The target is a serine phosphatase from Paenibacillus, possibly a single domain of the full protein.

Target sequence: MDDRLDRAPCGYLTVQEDCTILESNQTLAKLLGSESSKLAGRPLHSVLAVSSRIFFQIYFFPLMHLEGKVEEMYLSLQAVSGQEIPVLLNAVRREREGKTVFECILVPMRRRMEYEQQLSASEHAVSKAKLELERLERTLERKRKEWLELNGRTPGGESAEAHSS

Starting minibinder sequence: SSKRKKLRDYFEEVFTKGIKYFKDALDEVSSSSSSSSAKKKRREVLAQANQFMHALRVFLRYLEEEEKEEQ

The predicted pose of the binder on its target:
Amino acid sequence: MDDRLDRAPCGYLTVQEDCTILESNQTLAKLLGSESSKLAGRPLHSVLAVSSRIFFQIYFFPLMHLEGKVEEMYLSLQAVSGQEIPVLLNAVRREREGKTVFECILVPMRRRMEYEQQLSASEHAVSKAKLELERLERTLERKRKEWLELNGRTPGGESAEAHSS
Amino acid sequence: SSKRKKLRDYFEEVFTKGIKYFKDALDEVSSSSSSSSAKKKRREVLAQANQFMHALRVFLRYLEEEEKEEQ
Repeated sequence: MDDRLDRAPCGYLTVQEDCTILESNQTLAKLLGSESSKLAGRPLHSVLAVSSRIFFQIYFFPLMHLEGKVEEMYLSLQAVSGQEIPVLLNAVRREREGKTVFECILVPMRRRMEYEQQLSASEHAVSKAKLELERLERTLERKRKEWLELNGRTPGGESAEAHSS
Repeated sequence: SSKRKKLRDYFEEVFTKGIKYFKDALDEVSSSSSSSSAKKKRREVLAQANQFMHALRVFLRYLEEEEKEEQ
């Protein structure tokens, strides 16, 4: 790894499409209380706080497939000590030797008050988010029903070969 | 195509799971507590929920564009 990247003032890692860590820089290893050689080959979720593991699956992967990048994702790492470390993640999808990889940088949040203040935490803001989430849920269900009908599926009809991934 | 249909089914399942997750998370932080730990949790959940909804809007826009191309 280039010495400048290895000591960059942010965490760096690359992962395979199956989320196995390929490489990481020394800055990330120090943040986690580990070594770069010990991170390689481990699943990415092993360095995420439990609360961030599901968020990674429902936000990172879809957005990487649909847009090829993720910007300023809120994420918490879990250090070897058990300390949770809030970070912002930027990532891009790349091709390396015919294989898809995700190149990620992670910036520790010392106290990102301006971002947190922009996202008001009032009861009103939470209520607004709940209403919007419900609206999007209804839209998704409508499109799912339309899609099933276009493919010759009816409610209660037999599924020919649908399998979860 | 069959691959496109399977990918769409996969993302619909993923976003449905995410909706369930954030409905529960937003409910959990709805009741107010003045503790700094509760306020921090609420801000994190709200930030993540807004990011999740962005990804869901991107997906719904993609689906709408596919529908226009087919008809």

All structures and binding changes described here are computed predictions, not laboratory measurements.

The first candidate changes the binder's E13→D, and the predicted effect is neutral. Neither acidic side chain makes a lasting contact with the target, so shortening this residue in helix 1 leaves the interface much as it was. The starting design remains the current lead.

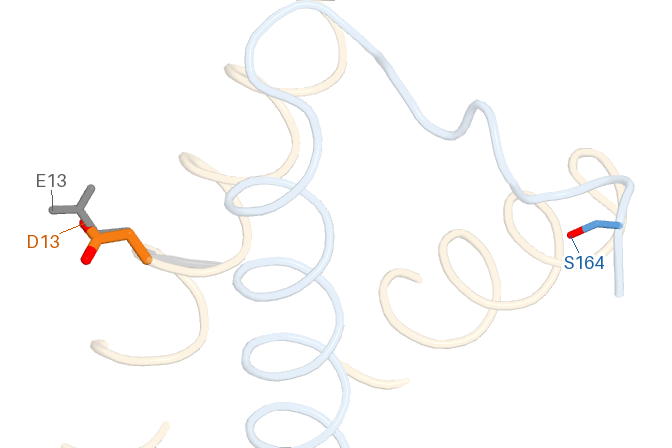
The binder change E13→D near target S164, with the old side chain in gray, the new one in orange and target residues in blue. Each close-up shows one of several predicted models, with close polar atoms joined by dashes; the text goes by what most predictions agree on, which may be fewer bonds.

E64→D, in helix 2, is predicted to leave binding about the same. E64 only grazes target K143, whereas D64 forms a salt bridge with it, and binder L60 also gains contact with that lysine. Salt bridges near the surface compete with water, which may explain why this one adds so little. The change is not kept.

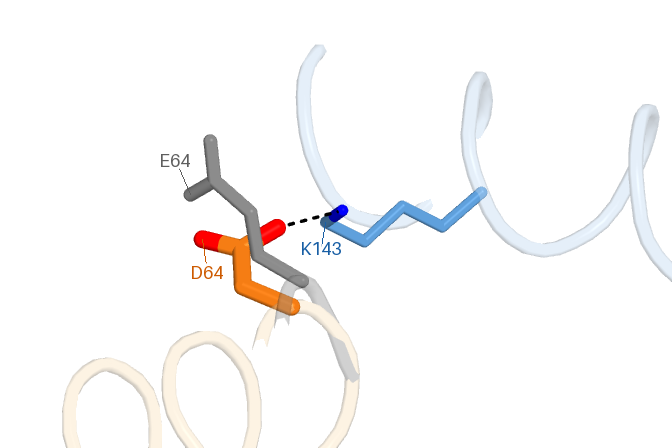
E64→D beside target K143.

With M53→I in helix 2, predicted binding holds steady. The flexible methionine lies against target A129, E132, L133 and L136. The shorter, branched isoleucine loses L136, but binder L60 picks it up, possibly compensating. Binder S32 also loses its hydrogen bond to target E123. The current lead keeps M53.

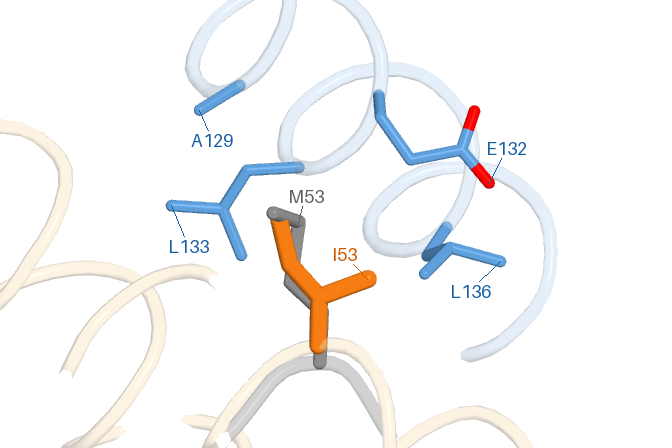
M53→I among target A129, E132, L133 and L136.

V14→T is predicted to be neutral. Threonine has nearly the shape of valine, with a hydroxyl replacing a methyl, and it rests against target I58 just as valine does. This helix 1 site seems to tolerate some polarity without rewarding it, so V14 stays.

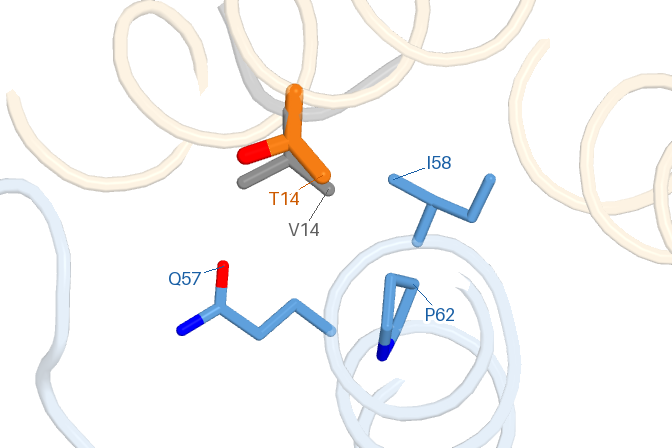
V14→T near target Q57, I58 and P62.

The next candidate, A47→K in helix 2, has no appreciable predicted effect. Lysine preserves the alanine's contact with target Y74 and reaches on to form a salt bridge with target E116. Fixing a long, flexible side chain in place has a cost that may cancel the gain. The change is set aside.

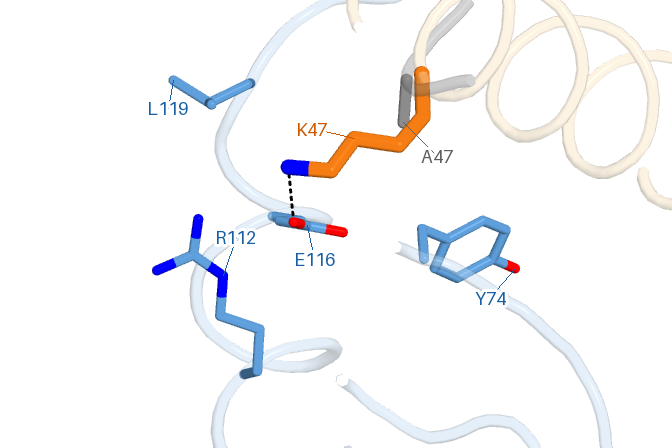
A47→K with target Y74, R112, E116 and L119.

S30→R, in helix 1, is predicted to bind about as well as the current lead. Serine just brushes target E123, V126 and K130. Arginine settles against V126 but brings its positive charge near that of K130, so added packing and repulsion may offset each other. S30 is retained.

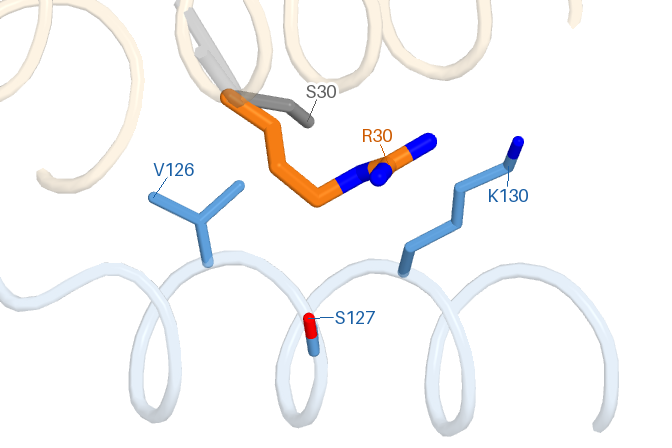
S30→R near target V126, S127 and K130.

L60→F, in helix 2, is predicted to strengthen binding greatly. Leucine touches target T139 and L140, while the phenylalanine ring extends across L136, T139, L140 and K143. These residues line one face of a target helix, where the leucines, the threonine methyl and the hydrocarbon stem of the lysine offer a largely nonpolar surface. A broad, flat ring probably covers it more completely. Nearby, binder A55 gains contact with target L63, and binder F59 loses target L140. This candidate becomes the current lead.

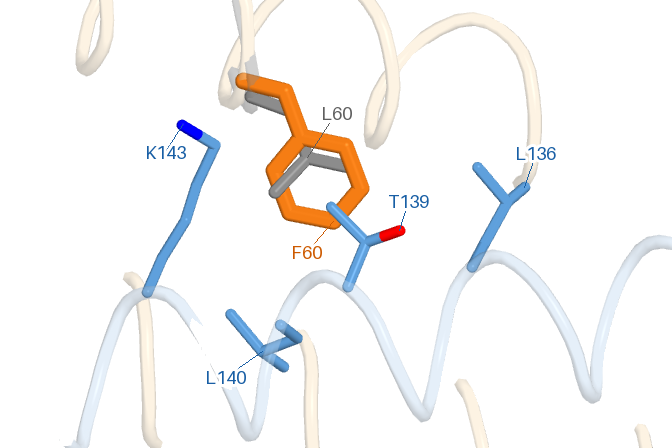
L60→F against target L136, T139, L140 and K143.

On this new background, A47→I is predicted to make little difference. Isoleucine meets target Y74, as alanine does, and the surrounding contacts reshuffle: binder E44 gains contact with Y74, for example, while binder Q51 stops stacking against it. Neither extra charge nor extra nonpolar bulk has helped at this position, and A47 stays.

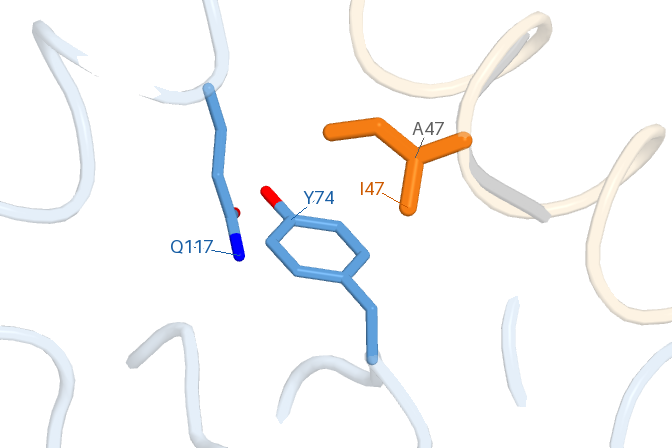
A47→I beside target Y74 and Q117.

K5→E reverses a charge early in helix 1, with a neutral predicted effect. Lysine lies along target W147, whereas glutamate only skims W147 and N151. The lysine's contact therefore appears dispensable, but giving it up brings no advantage, and the current lead is unchanged.

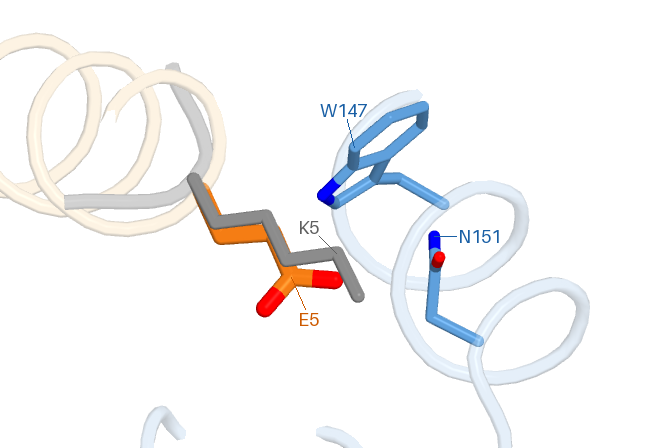
K5→E near target W147 and N151.

The candidate carrying F60→I is predicted to bind far worse. Isoleucine holds on to target T139 alone, giving up L136, L140 and K143. Contacts elsewhere also go, including that between binder A55 and target L63. Leucine and isoleucine both fall well short of phenylalanine, which suggests that this site needs reach and surface area as well as hydrophobicity. F60 is kept.

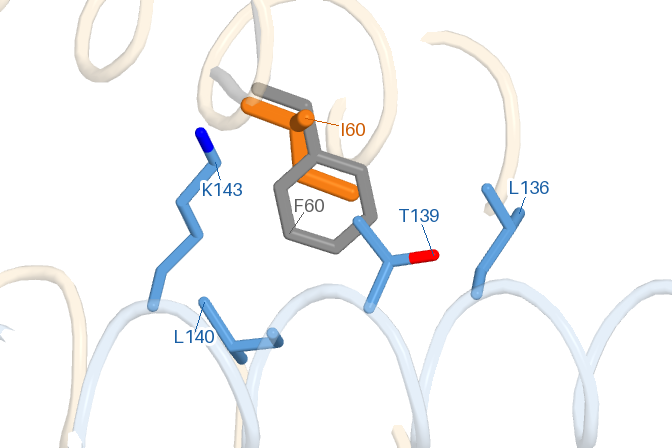
F60→I with target L136, T139, L140 and K143.

R42→K, in helix 2, is predicted to weaken binding. In the current lead, arginine lies against target A121 and V126. Lysine keeps V126 and forms a salt bridge with target E123, but loses A121. Hydrogen bonds from binder S30 to target K130 and from binder S32 to target E123 also disappear. Positive charge alone seems insufficient, and arginine's longer, flat-ended side chain may fit this surface better. The change is rejected.

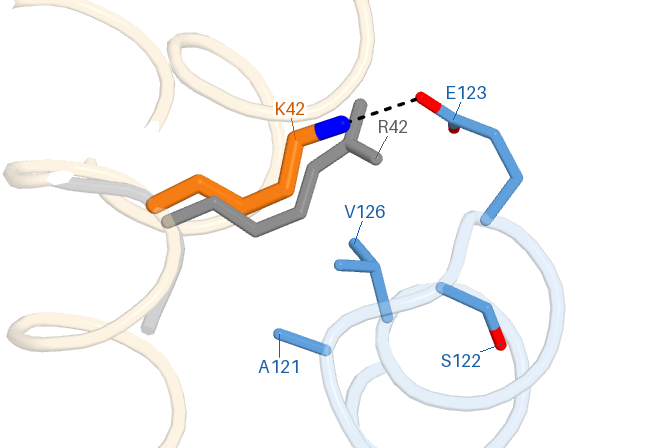
R42→K among target A121, S122, E123 and V126.

For L46→S, one turn further along helix 2, the predicted effect is strongly negative. Leucine sits against target A121 and A125, whose small side chains leave room for a bulky partner. Serine touches A125 and V126 but loses A121. Although binder L26 and V29 gain contact with target V126, a small polar residue probably leaves this nonpolar patch poorly filled, and serine is also less favorable in a helix. L46 stays.

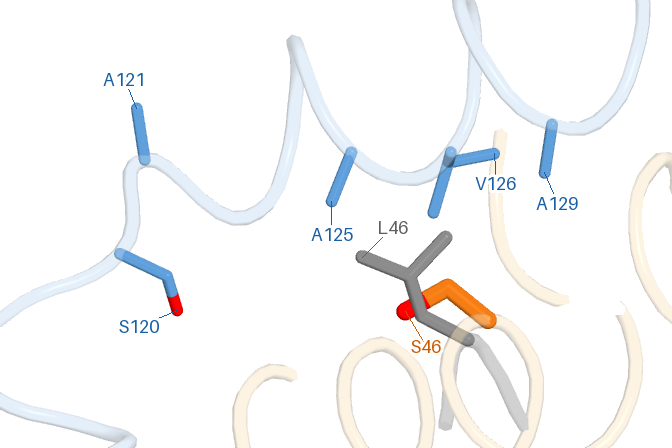
L46→S near target S120, A121, A125, V126 and A129.

R42→D is predicted to be deleterious. Aspartate loses the arginine's contact with target V126 and only grazes A121, and binder S32 again loses its hydrogen bond to target E123. A negative charge near E123 may contribute, but lysine also falls short here, so the likelier shared cause is the loss of arginine's shape and packing. The current lead retains R42.

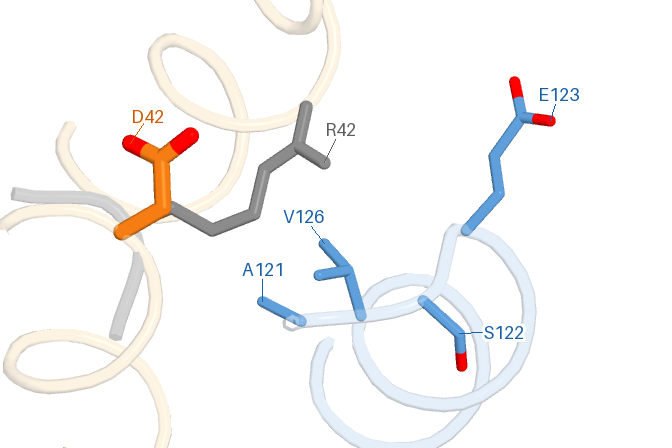
R42→D among target A121, S122, E123 and V126.

V58→L, in helix 2, is predicted to bind better. Valine touches target L63, L66 and E67, while leucine keeps only E67, so the residue's own contacts do not explain the gain. Elsewhere, binder Y10 now meets target H65, binder V14 meets target P62, and binder F59 regains target L140, although binder K5 leaves target W147. Leucine suits a helix better than valine and may let the binder settle more favorably. This candidate becomes the current lead, carrying both F60 and L58.

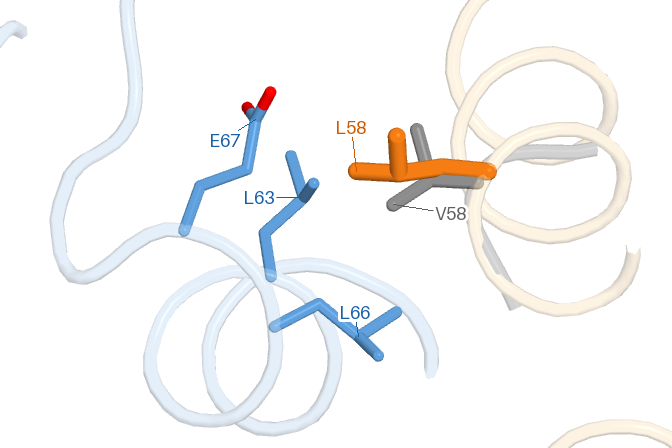
V58→L beside target L63, L66 and E67.

D9→N, in helix 1, has a negligible predicted effect. Aspartate makes no persistent contact with the target, and the uncharged asparagine only brushes target W147. Binder K5 returns to W147 without evident benefit, consistent with that contact being dispensable. The change is not carried forward.

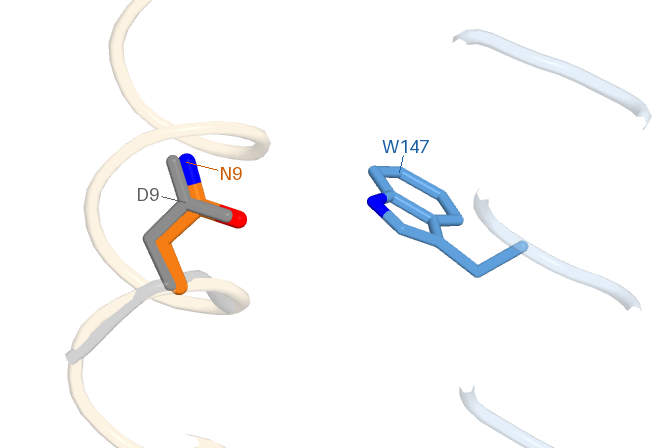
D9→N near target W147.

S30→A is predicted to be neutral. In the current lead, serine donates or accepts a hydrogen bond at target K130. Alanine cannot do this through its side chain and only skims target E123 and V126. The bond may be worth little, or alanine's preference for helices may make up for it. S30 stays.

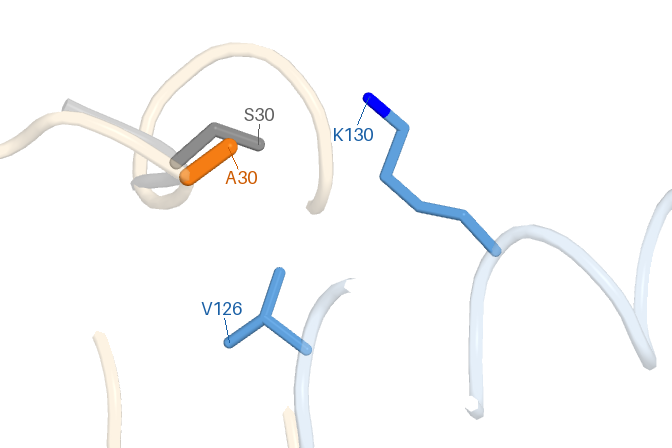
S30→A near target V126 and K130.

The best design overall combines L60→F and V58→L. It is predicted to bind far better than the starting design, and its interface is modelled with confidence.

Final sequence: SSKRKKLRDYFEEVFTKGIKYFKDALDEVSSSSSSSSAKKKRREVLAQANQFMHALRLFFRYLEEEEKEEQ

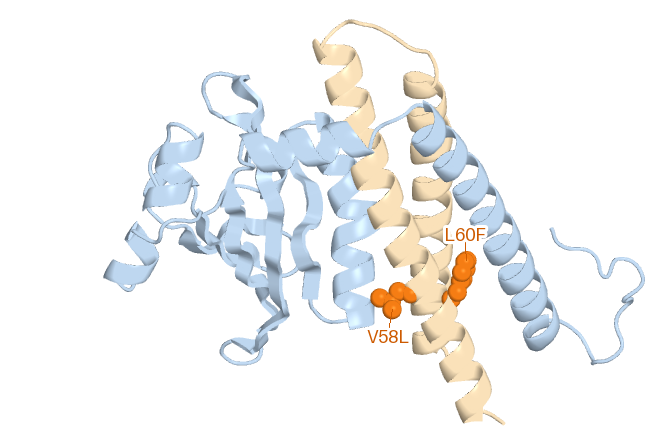
The final complex, with the target in pale blue, the binder in pale orange and the changed side chains, L58 and F60, as orange spheres.

For this target, the predictions favor well-fitted nonpolar packing from binder helix 2. Position 60 does best with a large aromatic ring spanning target L136, T139, L140 and K143. Position 46 favors a bulky hydrophobic residue against target A121 and A125. Position 42 prefers arginine, near target V126, and position 58 prefers leucine to valine, perhaps indirectly.

The modelled interface also rests on positions that were never varied, so their preferences are untested. Binder F11, F15, F22 and F52 cover the target surface around F55, I58 and P62, while binder I19, L26 and L56 meet the target helix bearing A129, L133 and L136. Binder Q48 and Q51 form hydrogen bonds to the backbone of the target strand containing Y74. Binder K23, D27 and R57 pair with target E137, K130 and E132, respectively.

The predictions argue against a smaller aliphatic residue at binder position 60, a small polar one at 46, and lysine or aspartate at 42. Positions 5, 9, 13, 14, 30, 47, 53 and 64 tolerate the changes tried but gain nothing from them, and an extra salt bridge alone is not expected to strengthen binding at the sites sampled.